Scientist: A tyrosine stands among the helical residues at this site on succinate dehydrogenase assembly factor 2 from Roseobacteraceae, offering both an aromatic ring and a hydroxyl.

The target sequence is: MTNVSDNEARLKRARMRSMRRGIKEMDLILVAYCEARLTTMDPATLTQYESLLNENDQDLYQWVSGQAEAPETLQTMVADIRSVALLATGGVGLRG

The starting design, a 79-residue minibinder, is: SNPVKLSKEKKEELKRLNKRLPEAPKGEEDPIFDKIERLLSDYEDGKKVKAILREIRKYRKGGGSKFPLDVAIIEALNQ

The predicted pose of the binder on its target:
Amino acid sequence: MTNVSDNEARLKRARMRSMRRGIKEMDLILVAYCEARLTTMDPATLTQYESLLNENDQDLYQWVSGQAEAPETLQTMVADIRSVALLATGGVGLRG
Amino acid sequence: SNPVKLSKEKKEELKRLNKRLPEAPKGEEDPIFDKIERLLSDYEDGKKVKAILREIRKYRKGGGSKFPLDVAIIEALNQ
């Protein structure tokens, strides 16, 4: 088995988990994030993303929208997800 | 004079309405949008309020994601 094949399996699973969320907006947000970032994640970043995908959708949405503060270990990634989501979903007048 | 800011009471109501939007069924979205528009009607010359009203119009016109609206509301609550 090749290292590339194992990495592709992880990426495929992460993509599937991203698109099958319990909140429609989280589907859209994480699909956009996968399209922008997933194949360029190093192994540590992918591990962190997999950990984020274990969180419930209500918490994720509150963190990404800014309603609640994300756990410290996820704050940089959550900020990146929010940035990508605003570009992808057409957020206007709030780019800063 | 300085820009008119949302009162504490109006910020609290806006926050409550915003927490309900992500889970609102379609039959309950329009009343929530109507309440937000009425709540903000006296503040329409503010940049952050304009952003909220613009995002409401966009969503009601064509659907899509409520995420930009949610972010716009949170930004207004933080001023």

How do they meet?

Colleague: Every structure and outcome here is computed, with no affinity measured. That tyrosine, target Y61, meets binder P22, F67 and D70. The binder's fourth helix, which holds the latter two, makes most of the contacts.

Scientist: Take the start as the incumbent, the design to beat. True or false: the binder variant E23D+E55M+E75R would outperform it.

Colleague: False, it is predicted to bind far worse. In the incumbent, E23 hydrogen-bonds to target Q58, E55 skims the target, and E75 forms a salt bridge with target R82. The variant has no reliable placement. Facing one arginine with another may hurt, but that mutation isn't isolated.

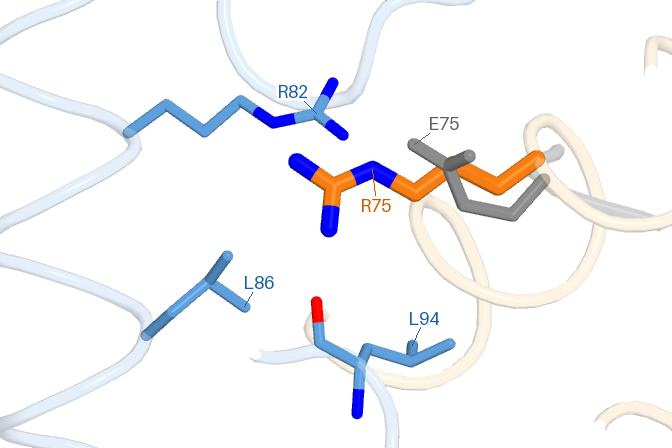
E75R laid onto the earlier pose near target R82, L86 and L94, with the old side chain gray, the new one orange and target residues blue. The close-ups each come from a single predicted structure, whose polar contacts are dashed; the text counts only contacts that most of the models share.

Scientist: Characterise the binding outcome of E23R+A72G+I74K.

Colleague: Greatly impaired predicted binding, with no trustworthy pose. The mutations replace the partner of target Q58, put helix-loosening glycine at noncontacting A72, and add charge where I74 lay against target S65, G66 and Q67. Any could contribute.

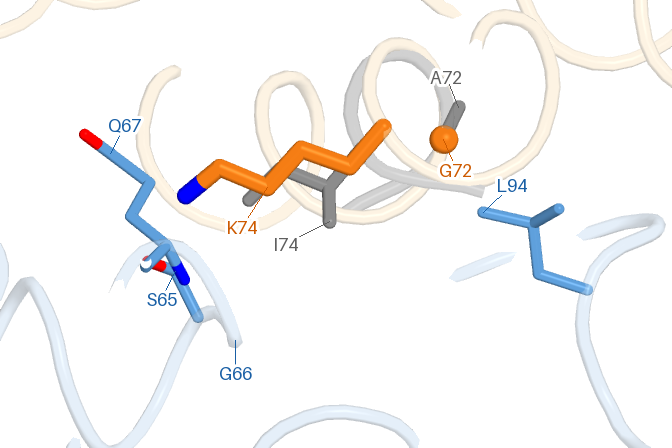
I74K and A72G laid onto the earlier pose near target S65, G66 and Q67.

Scientist: Does the binder bind better with S65A+F67L?

Colleague: No, far worse in the prediction. Binder S65 only grazes the target, but F67 nestles among target I29, Y61, V64, S65, A85 and L86. Smaller leucine may underfill that largely hydrophobic surface, though the variant's pose is too uncertain to tell.

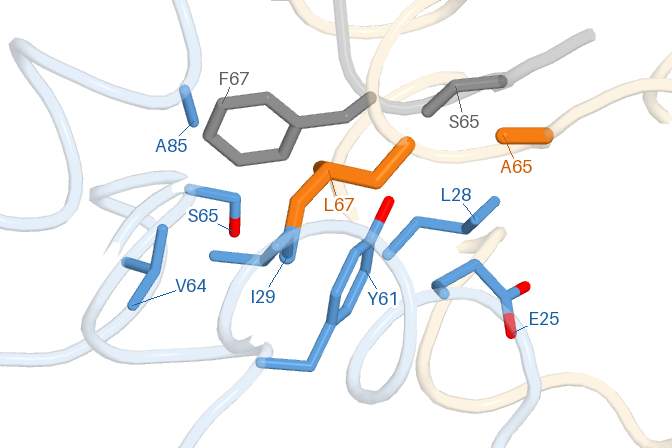
F67L and S65A, with target I29, Y61, V64 and A85.

Scientist: Does Y59K+F67L weaken or strengthen the grip?

Colleague: It greatly weakens the modelled grip, again leaving the placement unresolved. Binder Y59 has no lasting target contact, so suspicion falls on the lost F67 ring, although leucine hasn't appeared alone.

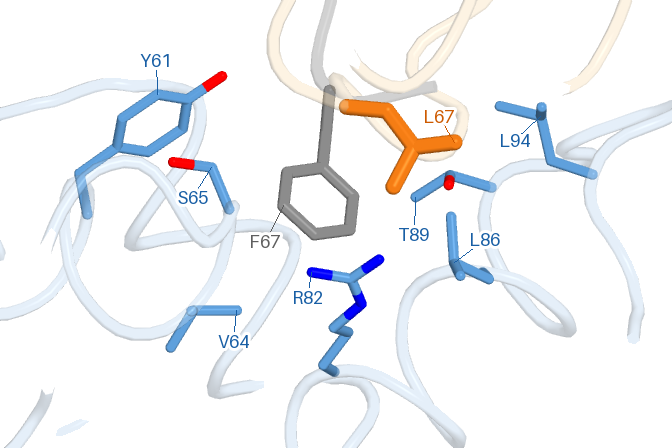
F67L laid onto the earlier pose near target Y61, V64 and L86.

Scientist: True or false: K66L+P68D+E75K would beat the incumbent.

Colleague: False, it is expected to fall far short, and no dependable pose emerges. K66 hydrogen-bonded to target E25 through backbone, and P68 rested on target T89. Burying aspartate there could be costly, as could turning the partner of target R82 positive.

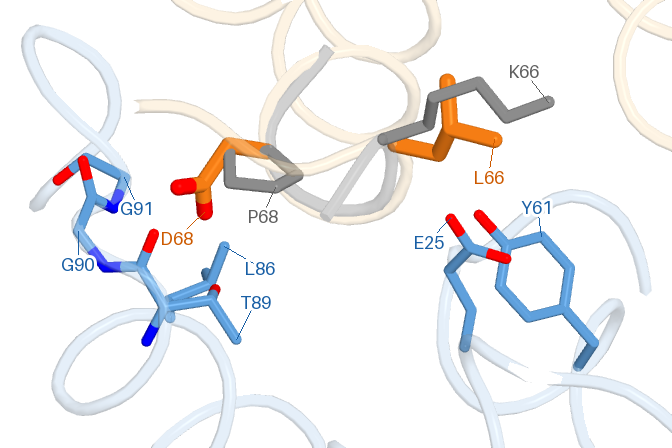
P68D and K66L laid onto the earlier pose near target E25, L86 and T89.

Scientist: How would you characterise E55D+A72S?

Colleague: Predicted binding is severely impaired, with the docking uncertain. Binder E55 only brushed target G91 and V92, and A72 made no steady contact, so the contacts don't explain it. Both replacements are poorer helix formers, which might matter.

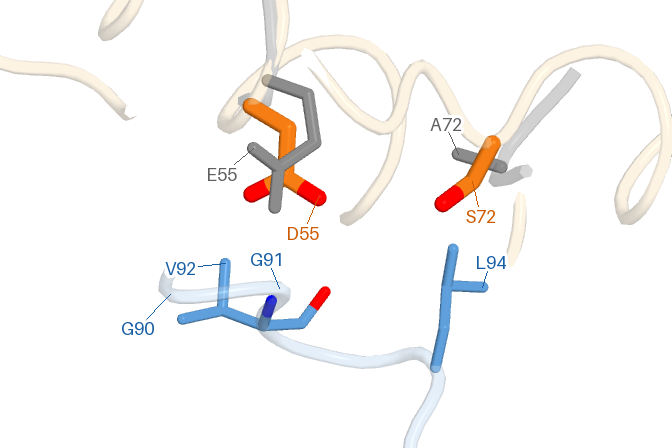
E55D and A72S laid onto the earlier pose near target G91, V92 and L94.

Scientist: Is binding better with N18R+G64L+P68L?

Colleague: Yes, it is predicted to be better, and this becomes the incumbent. The pose shifts. Binder L64 reaches target L28, where glycine offered nothing, and L68 extends proline's contact with target T89 to L86 and V92. R18, like the asparagine, just grazes target Q67. The leucines plausibly cover more hydrophobic surface and steady their helix, but credit belongs to the set.

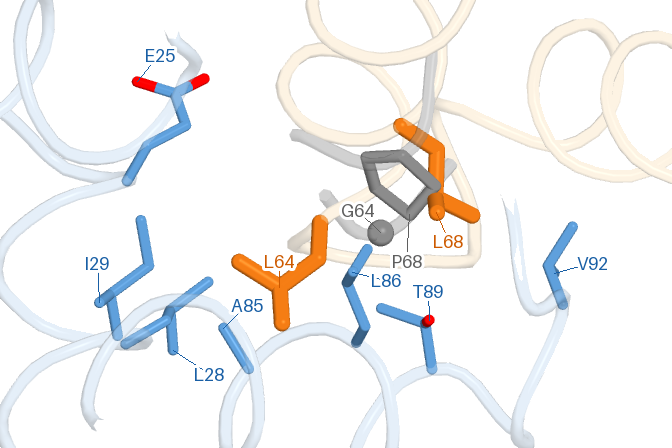
P68L and G64L, with target L28, L86, T89 and V92.

Scientist: Does Y59K+I74T loosen or tighten the hold?

Colleague: It tightens the predicted hold, and both mutations carry forward. Binder I74 lay against target S65 and Q67. T74 instead hydrogen-bonds to the backbone of that serine and touches target G66, while binder R18 settles against Q67. A small hydroxyl-bearing side chain seems suited to this exposed helix end. Position 59 stays out of contact, though an indirect effect is possible.

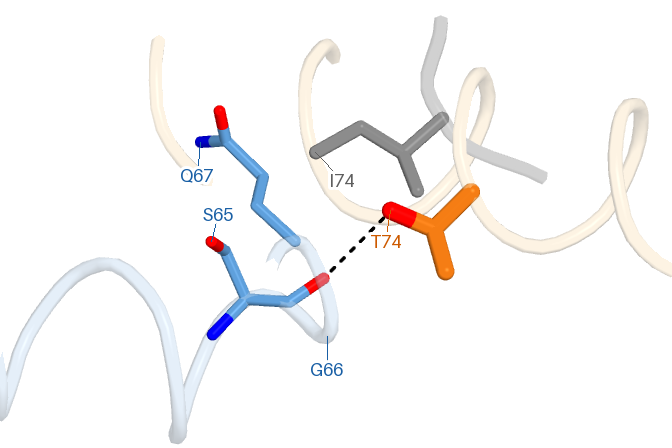
I74T, with target S65, G66 and Q67.

Scientist: True or false: K48E+G63A would outperform the incumbent.

Colleague: False, it is predicted to underperform. Binder position 48 goes from no steady contact to brushing target L94. Loop position 63 still skims target L28 but no longer E25. Such faint contacts explain little; the charge reversal or a stiffer loop may be responsible.

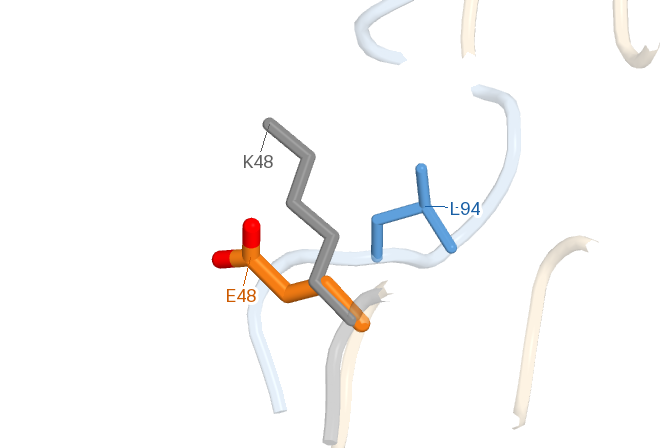
K48E, with target L94.

Scientist: Characterise the outcome of R18N+L64K+D70N.

Colleague: Impaired binding, as modelled. In the incumbent, L64 lies across target E25, L28 and I29; lysine keeps only L28. N70 gives up aspartate's hydrogen bond and packing with target Y61 for contact with target S65, and the pose shifts. N18 makes a backbone hydrogen bond with target Q67, apparently too little compensation.

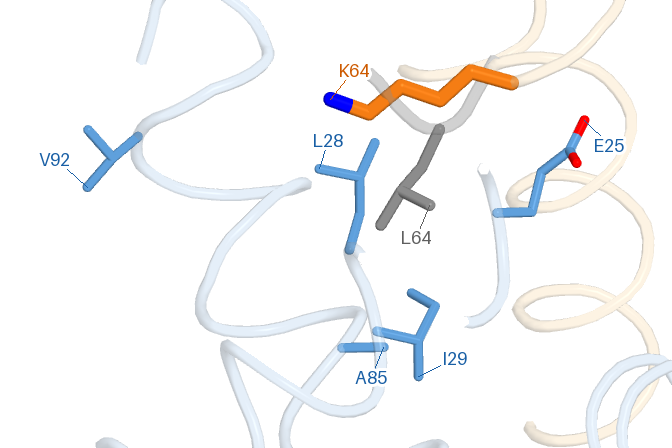
L64K, with target E25, L28 and I29.

Scientist: Does the binder do better with E55V+G63F+D70S?

Colleague: No, its predicted binding is worse. In a shifted pose, V55 gains target T89, and F63 turns a faint touch into packing against target K24, E25 and L28. S70 leaves target Y61, touching S65 and hydrogen-bonding to Q67 instead. Losing the tyrosine or the loop glycine may outweigh those additions.

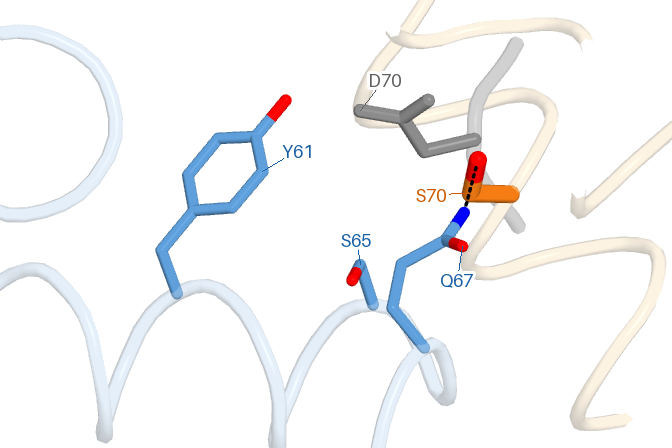
D70S, with target Y61, S65 and Q67.

Scientist: Does L64G+D70M weaken or strengthen the grip?

Colleague: It weakens the computed grip sharply. Glycine abandons the patch at target E25, L28 and I29. The pose moves, and M70 lies against target S65 and Q67, without aspartate's hold on Y61. Binder R18 and K48 gain hydrogen bonds, but these seem a poor trade for the lost packing.

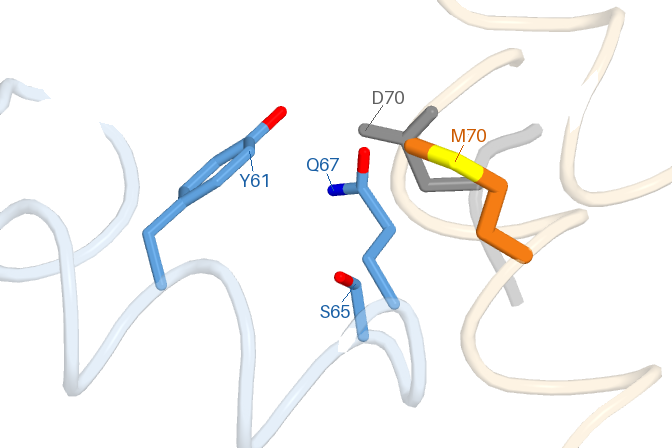
D70M, with target Y61, S65 and Q67.

Scientist: True or false: G63W+D70N would beat the incumbent.

Colleague: False, it is predicted to do far worse, with no credible docking. Bulky tryptophan replaces a loop glycine that only skimmed target E25 and L28, and asparagine changes the partner of target Y61. Every replacement of binder G63 so far accompanies a decline, perhaps because the loop needs flexibility.

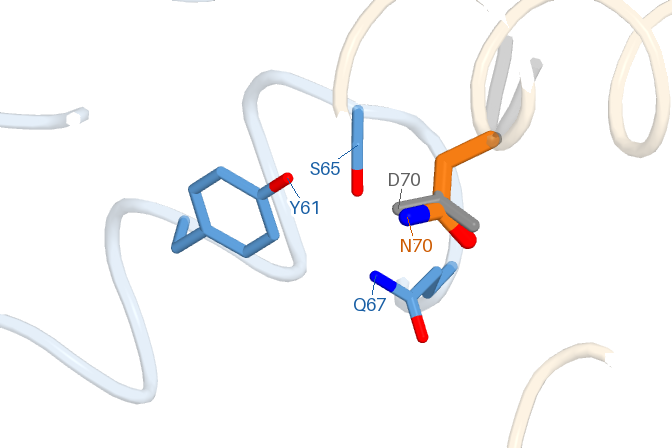
D70N, with target Y61, S65 and Q67.

Scientist: Characterise the binding outcome of D70M+V71I.

Colleague: Improved predicted binding, making this the incumbent. The pose shifts, and M70 forgoes aspartate's hydrogen bond but lies along target Y61, S65 and Q67. V71 touched target S65, whereas the larger I71 reaches V64, R82 and L86. Binder I52 gains target T89, and R18 makes a backbone hydrogen bond with Q67. Methionine's value seems to depend on its neighbours: here it has L64 and I71, and it stays against the tyrosine.

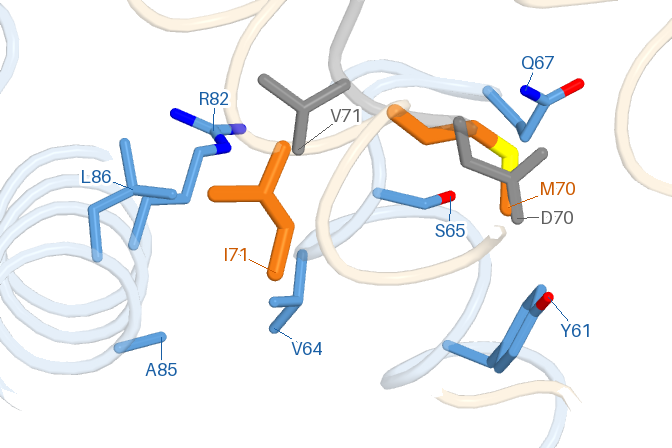
V71I and D70M, with target Y61, V64, S65, Q67, R82 and L86.

Scientist: Does it bind better with F67L+A76L?

Colleague: No, about the same by prediction, so the incumbent stays. L67 keeps target E25, Y61 and S65 but loses the ring's reach to M26, I29 and V64. Position 76 remains out of contact. As the pose shifts, binder L64 picks up target I29, L68 gains A85 and K48 gains L86, perhaps compensating. The ring is evidently replaceable in this setting.

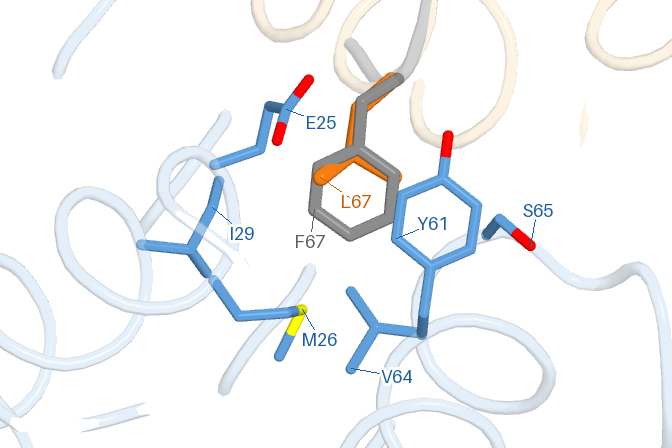
F67L, with target E25, M26, I29, Y61, V64 and S65.

Scientist: Does K48H+E55Q+G62R loosen or tighten the hold?

Colleague: It loosens the modelled hold greatly. K48 rested against target V92, which histidine merely grazes. Q55 keeps target G90 but loses T89, as does binder I52, and R18 loses its hydrogen bond with target Q67. Position 62 touches nothing steadily either way. The third helix's support seems to erode, though no single mutation can be blamed.

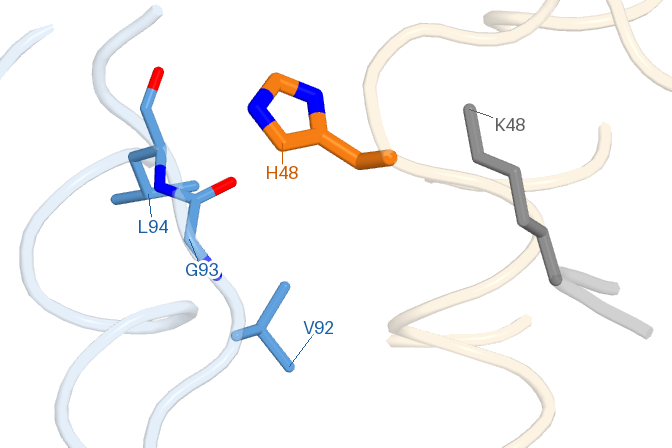
K48H, with the old binder laid onto the new pose, near target V92, G93 and L94.

Scientist: True or false: R18K+F67L would outperform the incumbent.

Colleague: False, it is expected to underperform. K18 stays against target G66 and hydrogen-bonds to its backbone, replacing the bond with Q67. L67 again loses target M26, I29 and V64, and binder M70 slips off Y61. This time no neighbours gain contacts, which may explain the difference from the tie.

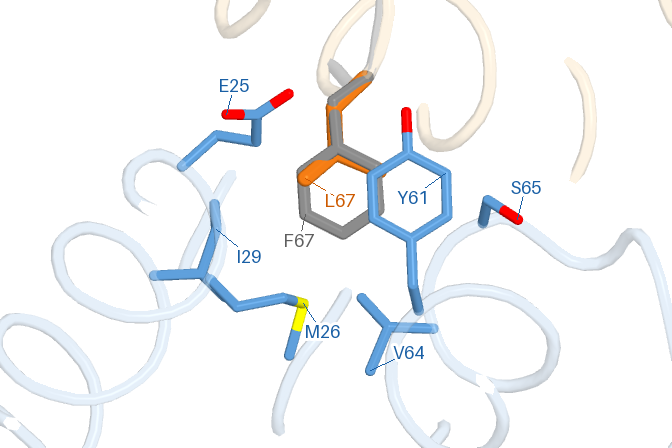
F67L, with target M26, I29, Y61 and V64.

Scientist: How would you characterise K48F+T74N?

Colleague: Severely impaired predicted binding, with no convincing pose. Phenylalanine replaces the flexible lysine against target V92. Asparagine replaces the threonine that bonded to the target's S65 backbone and touched G66 and R82. It can donate hydrogen bonds too, but its shape may not fit. Either mutation could be responsible.

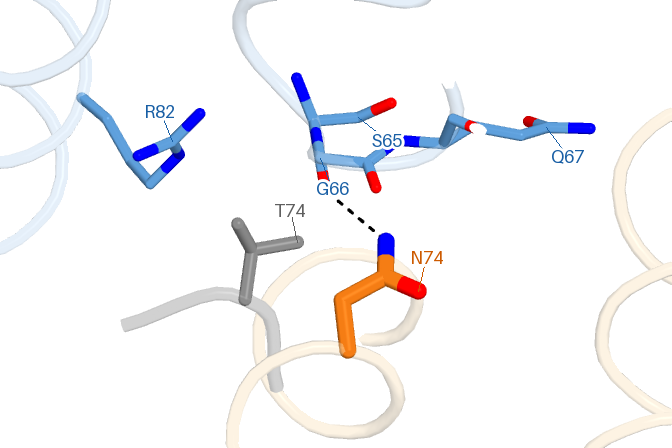
T74N, with target S65, G66, Q67 and R82.

Scientist: Which design comes out best overall?

Colleague: The one carrying N18R+Y59K+G64L+P68L+D70M+V71I+I74T. It is predicted to bind far better than the start, with a confidently modelled interface.

Its sequence is: SNPVKLSKEKKEELKRLRKRLPEAPKGEEDPIFDKIERLLSDYEDGKKVKAILREIRKKRKGGLSKFLLMIAITEALNQ

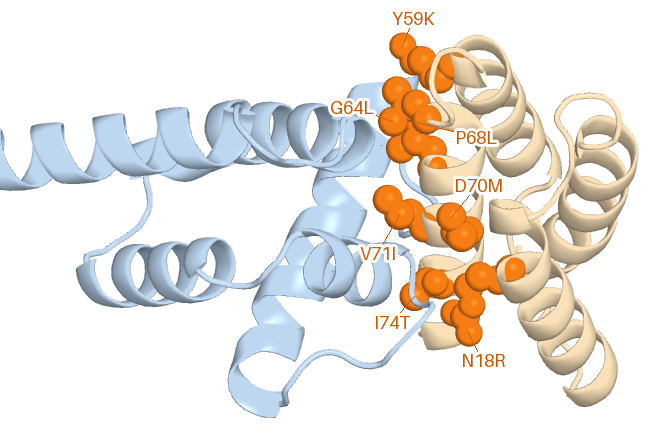
The final complex, with the target pale blue, the binder pale orange and side chains that differ from the start as orange spheres.

Scientist: What does this target want from a binder?

Colleague: The predictions favor a hydrophobic face on the binder's fourth helix. F67 is central, spanning target M26, I29, Y61 and V64; variants with leucine there tie at best. Around it, they favor L64 against target L28, L68 against T89, I71 against V64 and L86, and, in that company, M70 along Y61.

At the edges, they favor binder T74 bonding to the target's S65 backbone, R18 beside target G66 and Q67, and E75 near target R82, although the final model shows packing there rather than a salt bridge. Binder K48, I52 and E55 support the interface along target L86 to V92.

As for what to avoid, the predictions disfavor variants that replace binder G62, G63 or K48, put glycine or lysine at 64, pull position 70 off target Y61, or place a positive charge at 75. Because mutations come in groups, these are preferences for combinations, with each residue's share inferred.